# Editing an antibody Fv against a RidA family protein

An aspartate, paired with the arginine just before it on a helix, was the most distinctive residue of this site on a RidA family protein from Burkholderiaceae. The effect of each edit on binding was assessed by computation, and the structures too were modelled rather than measured.

Target sequence: MSASSNLLTRLHATPEAARIPGVPDGVIVEKGRQVYLSGHVPIDDAGQILPPDFRAQVIQVFENLKRTMQHAGIEAHHLIRIAIYVCDLKPEHLPVIRDARSLIIDPANPPASTLIGVEALFNPDVRFEVDLIAVIPDAQ

Starting Fv: VH: EVQLVESGGGLVQPGGSLRLSCAASGFTLSLFEMHWVRQAPGKGLEWVGWISLLYGLTDYADSVKGRFTISADTSKNTAYLQMNSLRAEDTAVYYCARDDDGIFYWGQGTLVTVSS VL: DIQMTQSPSSLSASVGDRVTITCRASQDVLKRFAWYQQKPGKAPKLLIYSASSLQSGVPSRFSGSGSGTDFTLTISSLQPEDFATYYCQQDVGTTTTFGQGTKVEIK

Folding the sequences together gives this model.
């Protein structure tokens, strides 16, 4: 059970029987400080782009996001929106992404989500990029 | 409100075929990942296979690959397990399960007995 | 396939005991990991999802921990209704694997 939060309300306009799992129709920000994360890419702590192994790149991006979330005090139920960009998106990529999302997403409190295929990202070796929008409580 | 009802189990001879049905209500089956899981008498749970109509993917355990096929009929909100070339070791209770991002909702199961 | 190894295979315990069951995955399963309870003649019941999240309606005496390859289910104070078989599960990729089960019996 997620902690009670006055910060966000998940919007569910779609009738329950027709809802796609893990994807609310939207997220309403009631209060708190909004945090807009840059797109994260599969660059390791040494500043190197990982080799083109899709699963390894996906995991690295989500680990990088997790680190940013920890520094900002963002918990999984604070996420407003996730945007996922995949070069040459194919069906076999989808379970890989689903699995790695578990590093940062609470399935009981999912963010609004967009997942799209793109022709290219800023570097040809980068096959995967994610950005987030989140909310955190007001400072003490 | 979520309900899964398996049917089609029974006694069949080795080498035979059966088709199991998993009728879903309270949700739209094609929006979820669906699994078949079996449990032989006195044994643990063994995954059989999986279908995602959203992803357009299926996959199977090595023990059944090439013999079993999972499909769905969206107009009937029903998943199927077609079992061919059945063997004695396929004897089990077969469950279907709706997978909601790692949260399984299980049916009651249907018994398949493969015996001469 | 990812192999899931539970320990112990069975255990005997008394009401009120603290029970710990472990599960090791043969490779990193991230947090794609769940614990189930099964009683004879019934379908499995989900207890813990995403390694440590308690399913709605499950008593707080159940808890899960771990990530990656090593996972633990703990029952802090065993109750009469907790005598059952427990299974771990991973669902990474397009496959799912269950542990062999741990039977918890009355001492």
């Amino acid at each position: 059970m997620s902690a009670s939060s006055n910060l966000l309300t998940r919007l569910h306009a779609t009738p329950e029987a027709a809802r796609i799992p893990g994807v609310p129709d939207g997220v309403i920000v009631e209060k708190g400080r909004q945090v807009y994360l840059s797109g994260h890419v599969p660059i390791d702590d040494a500043g190197q782009i990982l080799p083109p192994d899709f699963r390894a790149q996906v995991i690295q991006v989500f680990e990088n996001l997790k680190r940013t979330m920890q520094h900002a005090g963002i918990e999984a139920h604070h996420l407003i929106r996730i945007a996922i960009y995949v070069c040459d998106l194919k069906p076999e990529h989808l379970p890989v992404i689903r699995d790695a999302r578990s590093l940062i997403i609470d399935p009981a409190n999912p963010p609004a989500s967009t997942l799209i295929g793109v022709e290219a990202l800023f570097n040809p070796d980068v096959r995967f990029e994610v950005d987030l929008i989140a909310v955190i409580p007001d400072a003490q | 409100e979520v309900q899964l009802v398996e049917s089609g189990g029974g006694l069949v001879q080795p080498g035979g075929s059966l088709r199991l049905s998993c009728a879903a209500s309270g949700f739209t089956l094609s929006l979820f990942e669906m699994h078949w899981v079996r449990q032989a008498p006195g044994k643990g749970l063994e995954w059989v296979g999986w279908i995602s109509l959203l992803y357009g993917l299926t996959d199977y355990a090595d023990s059944v690959k090439g013999r079993f096929t999972i499909s769905a009929d969206t107009s009937k909100n029903t998943a199927y397990l077609q079992m061919n070339s059945l063997r004695a070791e396929d004897t089990a209770v077969y469950y279907c399960a709706r997978d909601d991002d790692g949260i399984f909702y299980w049916g009651q199961g249907t018994l398949v007995t493969v015996s001469s | 396939d990812i192999q899931m190894t539970q320990s112990p295979s069975s255990l005997s315990a008394s009401v009120g005991d603290r029970v710990t069951i472990t599960c090791r995955a043969s490779q990193d399963v991230l947090k794609r990991f769940a614990w189930y309870q099964q009683k004879p003649g019934k379908a499995p019941k989900l207890l813990i999802y995403s390694a440590s999240s308690l399913q709605s309606g499950v008593p707080s005496r159940f808890s899960g921990s771990g990530s990656g390859t090593d996972f633990t289910l703990t029952i802090s104070s065993l109750q009469p209704e907790d005598f059952a078989t427990y299974y771990c599960q991973q669902d990474v990729g397009t496959t799912t694997t269950f542990g062999q089960g741990t039977k918890v019996e009355i001492k």

Numbering runs sequentially along each chain; H: and L: mark the binder's heavy and light chains, and target residues carry no prefix. Initially, the light chain met that pair, R98 and D99, and reached P107. The heavy chain touched A17, A18 and P21 on one side and P91, L94, P95 and R98 on the other. Each candidate was compared with the incumbent, the best design so far.

## L:G93D

In CDR-L3, L:G93 hydrogen-bonded through its backbone to R98 and D99. Aspartate here was predicted to be strongly deleterious and was dropped. The complex could not be modelled reliably. Such a close backbone approach probably left no room for a side chain, and an acid beside D99 may have added repulsion.

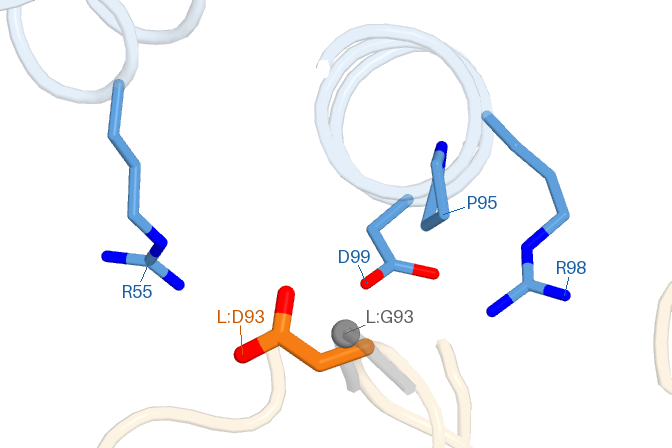
L:G93D near R55, P95, R98 and D99, with the old side chain gray, the new one orange and target residues blue. Only one of the repeated predictions is pictured each time, with dashes for its possible hydrogen bonds; the description keeps to bonds found in a majority of the models.

## L:L54Y

L:L54, in CDR-L2, had no persistent contact with the target. The edit was predicted to be neutral, and the starting design stayed. Tyrosine made no lasting contact either, so the position seemed to lie outside the interface.

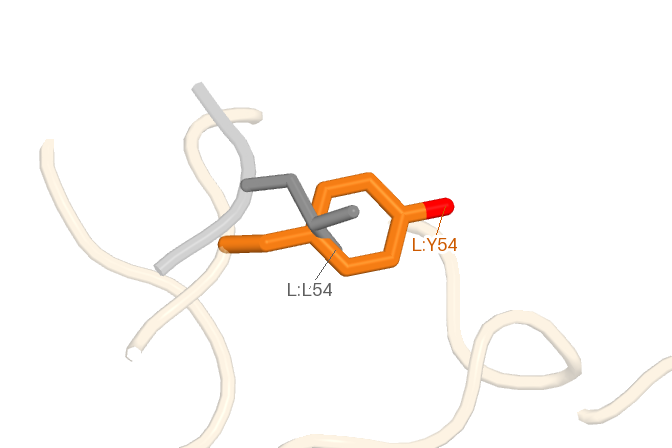
L:L54Y, with no target residue near enough to draw.

## L:D91N

L:D91 in CDR-L3 had a backbone hydrogen bond with R98. This candidate ranked higher and became the incumbent. Asparagine only brushed R98 and D99, so new contacts did not explain the gain; removing a negative charge near D99 may have helped.

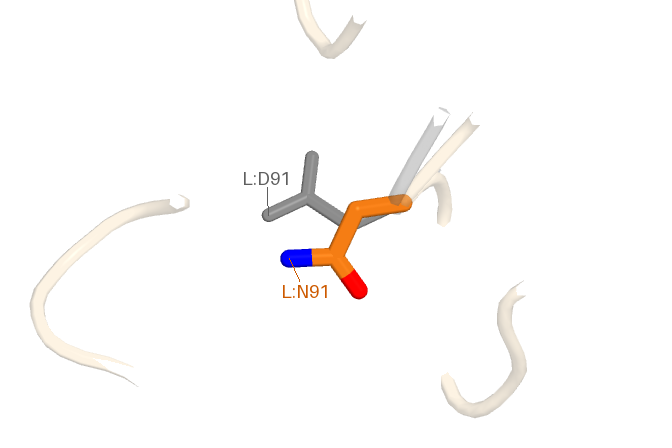
L:D91N, shown without target residues because none lay close enough.

## H:L29S

H:L29 in CDR-H1 did not consistently reach the target. Serine was predicted to strengthen binding and was kept. It merely grazed E16, R19 and P21, but contacts shifted elsewhere. In CDR-H3, H:D101 gained a salt bridge with R101, and H:I103 settled against P107 and A108. Meanwhile H:T28 lost a hydrogen bond to A17, H:L31 left A18, and H:E33 stopped resting on R98. The smaller residue probably let the Fv reseat itself.

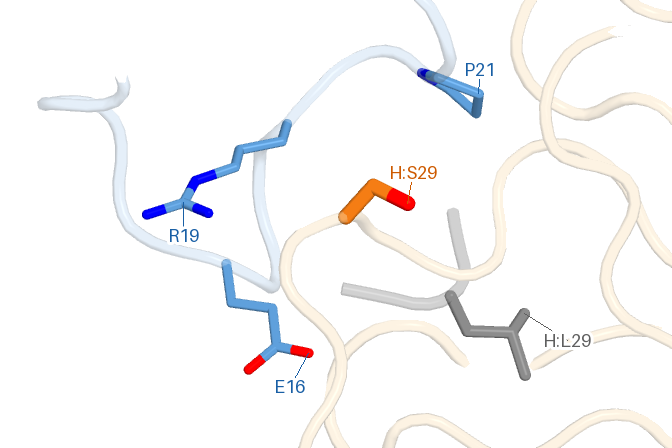
H:L29S beside E16, R19 and P21, with the old binder superimposed on the new pose.

## H:T28R + L:Y49F

By now H:T28 scarcely reached E16, while the framework residue L:Y49 hydrogen-bonded to D106 and lay against P107 and A108. The pair was predicted to be beneficial, and both edits were carried forward. H:R28 leaned on A17, and L:F49 kept P107 and A108 without the hydrogen bond. H:E33 picked up P21, and the H:D101 salt bridge lapsed. The hydroxyl appeared dispensable, though neither edit could be credited alone.

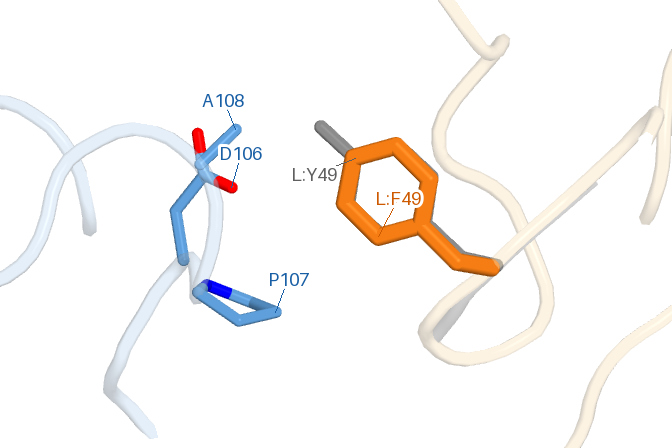
L:Y49F with D106, P107 and A108.

## L:R32W + L:G93L

L:R32 in CDR-L1 formed a salt bridge with D99 and lay along S102 and the similarly charged R98; L:G93 still had its backbone bonds to R98 and D99. The candidate ranked far lower and was discarded. No dependable binding mode emerged. Losing the charge pair or crowding the glycine position could each have been responsible.

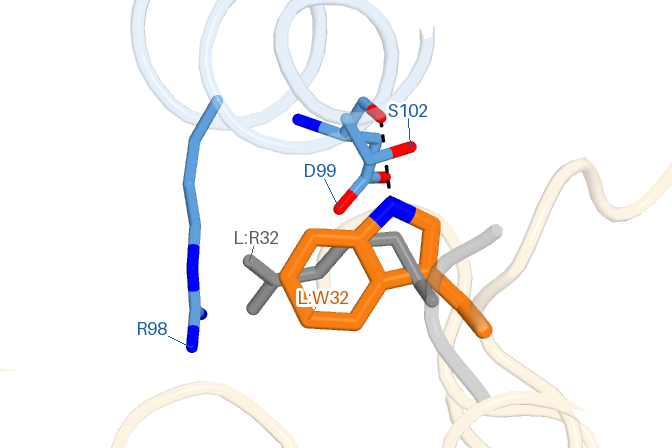
L:R32W next to R98, D99 and S102.

## H:F32L

The ring of H:F32, in CDR-H1, spanned A18, R19, I20 and P21. Leucine was predicted to weaken binding, so phenylalanine stayed. Of those contacts only P21 survived, and H:S30 and H:D100 lost hydrogen bonds to the backbones of R19 and G22. H:R28 gained a salt bridge with E16, apparently too little compensation. The broad, flat ring probably held this target loop in a way leucine could not.

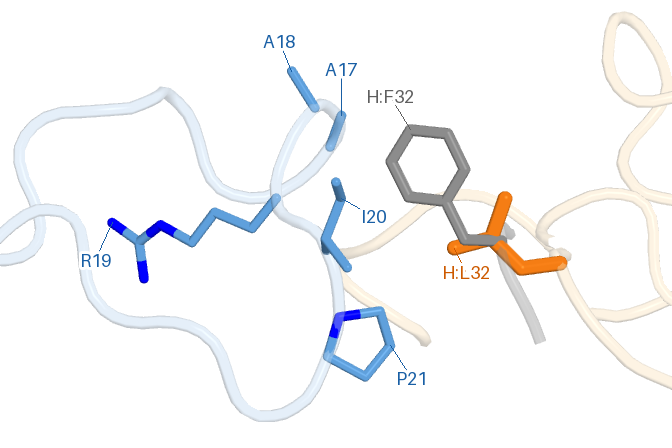
H:F32L alongside target residues A17 to P21.

## L:F49I

L:F49 covered P107 and A108. With isoleucine the design ranked lower, and the incumbent stood. L:I49 reached only P107, from which H:D101 and H:I103 withdrew. A branched side chain seemed a poorer match for the proline than an aromatic face.

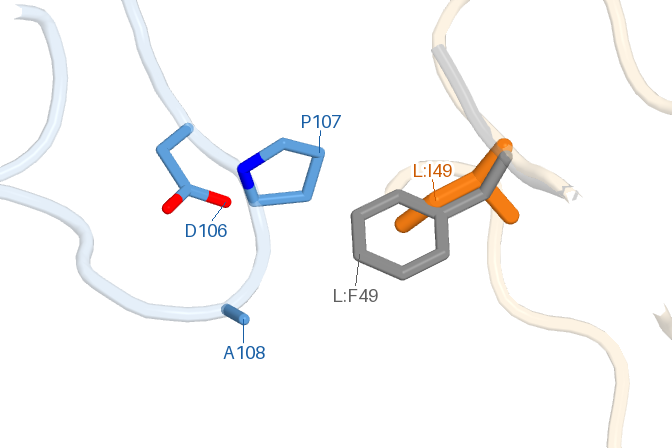
L:F49I by D106, P107 and A108.

## H:F32T + L:K31T

H:F32 lay across A18 to P21, and L:K31 in CDR-L1 touched S102 and made a backbone hydrogen bond with it. Together the edits were predicted to be strongly deleterious; neither was kept. H:T32 hardly reached P21, L:T31 hardly reached S102, and the H:D100 bond to G22 disappeared again. Losing the ring likely contributed, as with leucine, but the lysine's share could not be separated.

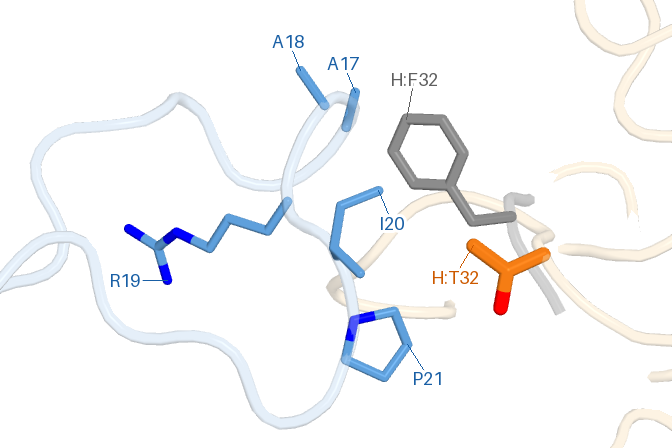
H:F32T with the stretch from A17 to P21.

## L:G93P

Proline replaced the glycine whose backbone bonded to R98 and D99. It ranked far lower and was set aside, with no trustworthy model of the complex. Proline adds bulk, restricts the backbone and lacks an amide hydrogen. Together with the aspartate result, this suggested a need for glycine's small size or flexibility.

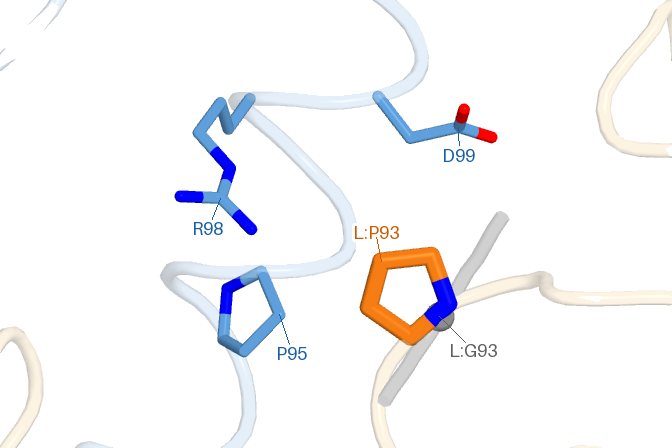
L:G93P near P95, R98 and D99.

## H:D101V + L:F49Y

H:D101 rested on P107, and L:F49 on both P107 and A108. This combination was predicted to weaken binding and was not adopted. Valine contacted P21 instead, the restored tyrosine held only P107, and H:D100 lost G22. CDR-H3 may have shifted without its aspartate, although the tyrosine could also have mattered.

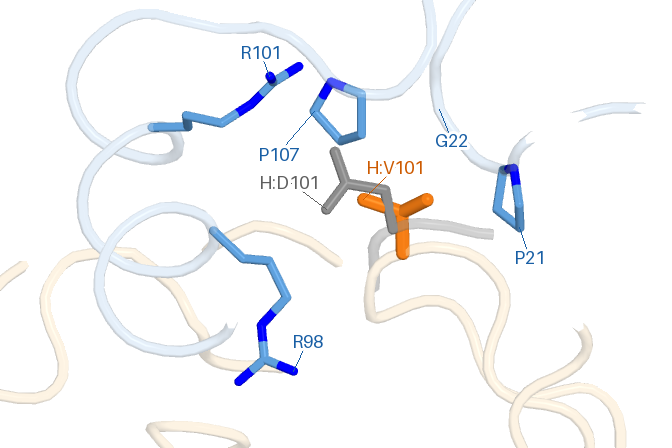
H:D101V among P21, G22, R98, R101 and P107.

## H:L57M + L:L30F

H:L57 in CDR-H2 sat against P91 and P95, and L:L30 in CDR-L1 against D99 and L103. The candidate ranked higher and took over as incumbent. Methionine kept the same partners, phenylalanine added I59 and A100, and H:D101 regained its salt bridge with R101. Fuller coverage of that hydrophobic patch was a plausible cause, but the edits were not tested separately.

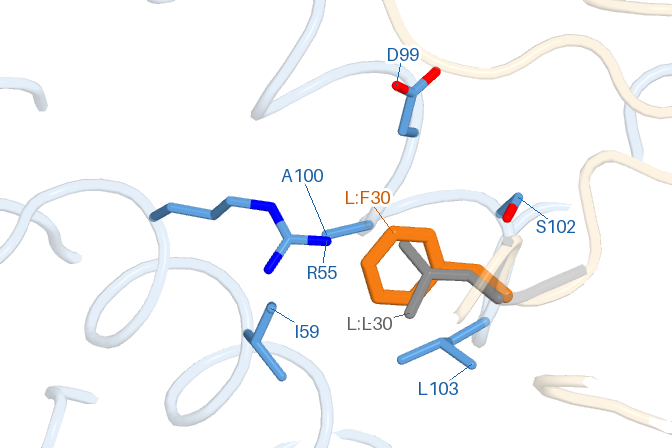
L:L30F with R55, I59, D99, A100, S102 and L103.

## L:R32L

L:R32 still paired with D99 and touched R98 and S102. Leucine was predicted to weaken binding sharply and was rejected. As with the tryptophan-containing candidate, the Fv could not be placed with confidence. This single edit suggested that the arginine's reach and salt bridge outweighed any repulsion from R98.

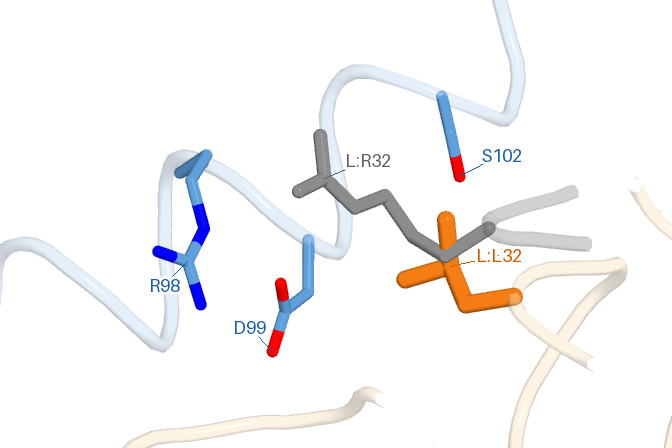
L:R32L beside R98, D99 and S102.

## H:F32Y + L:F30L

H:F32 covered A18 to P21, while L:F30 contacted I59, D99, A100 and L103. The pair ranked far lower, leaving the incumbent unchanged. Tyrosine retained only P21, and leucine gave up I59 and A100. H:E33 traded P21 for a salt bridge with R98. Both hydrophobic contacts had shrunk, so either edit may have driven the drop.

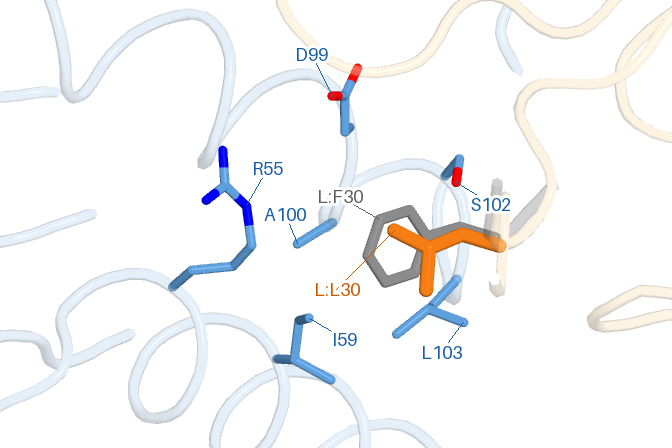
L:F30L among R55, I59, D99, A100, S102 and L103.

## The best design

The best design carried H:T28R + H:L29S + H:L57M + L:L30F + L:Y49F + L:D91N. It ranked far higher than the start, with a confidently modelled interface.

Final Fv: VH: EVQLVESGGGLVQPGGSLRLSCAASGFRSSLFEMHWVRQAPGKGLEWVGWISLLYGMTDYADSVKGRFTISADTSKNTAYLQMNSLRAEDTAVYYCARDDDGIFYWGQGTLVTVSS VL: DIQMTQSPSSLSASVGDRVTITCRASQDVFKRFAWYQQKPGKAPKLLIFSASSLQSGVPSRFSGSGSGTDFTLTISSLQPEDFATYYCQQNVGTTTTFGQGTKVEIK

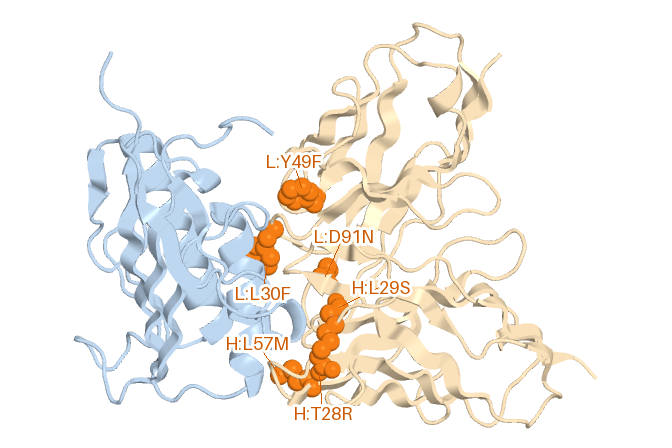
The final complex, with the target pale blue, the binder pale orange and side chains changed from the start as orange spheres.

## What this target wants

At R98 and D99, the predictions favored arginine at L:32 for the salt bridge, glycine at L:93 for a close backbone approach, and neutral asparagine over aspartate at L:91. Around that center they favored phenylalanine: at H:32 across A18 to P21, at L:49 on P107 and A108, and probably at L:30 on I59, A100 and L103. A small serine was preferred at H:29. With less direct evidence, they supported H:D101 facing R101 and a hydrophobic H:57 against P91 and P95.

The predictions argued against adding a side chain at L:93, making L:32 hydrophobic, or trading the rings at H:32 and L:49 for aliphatic side chains.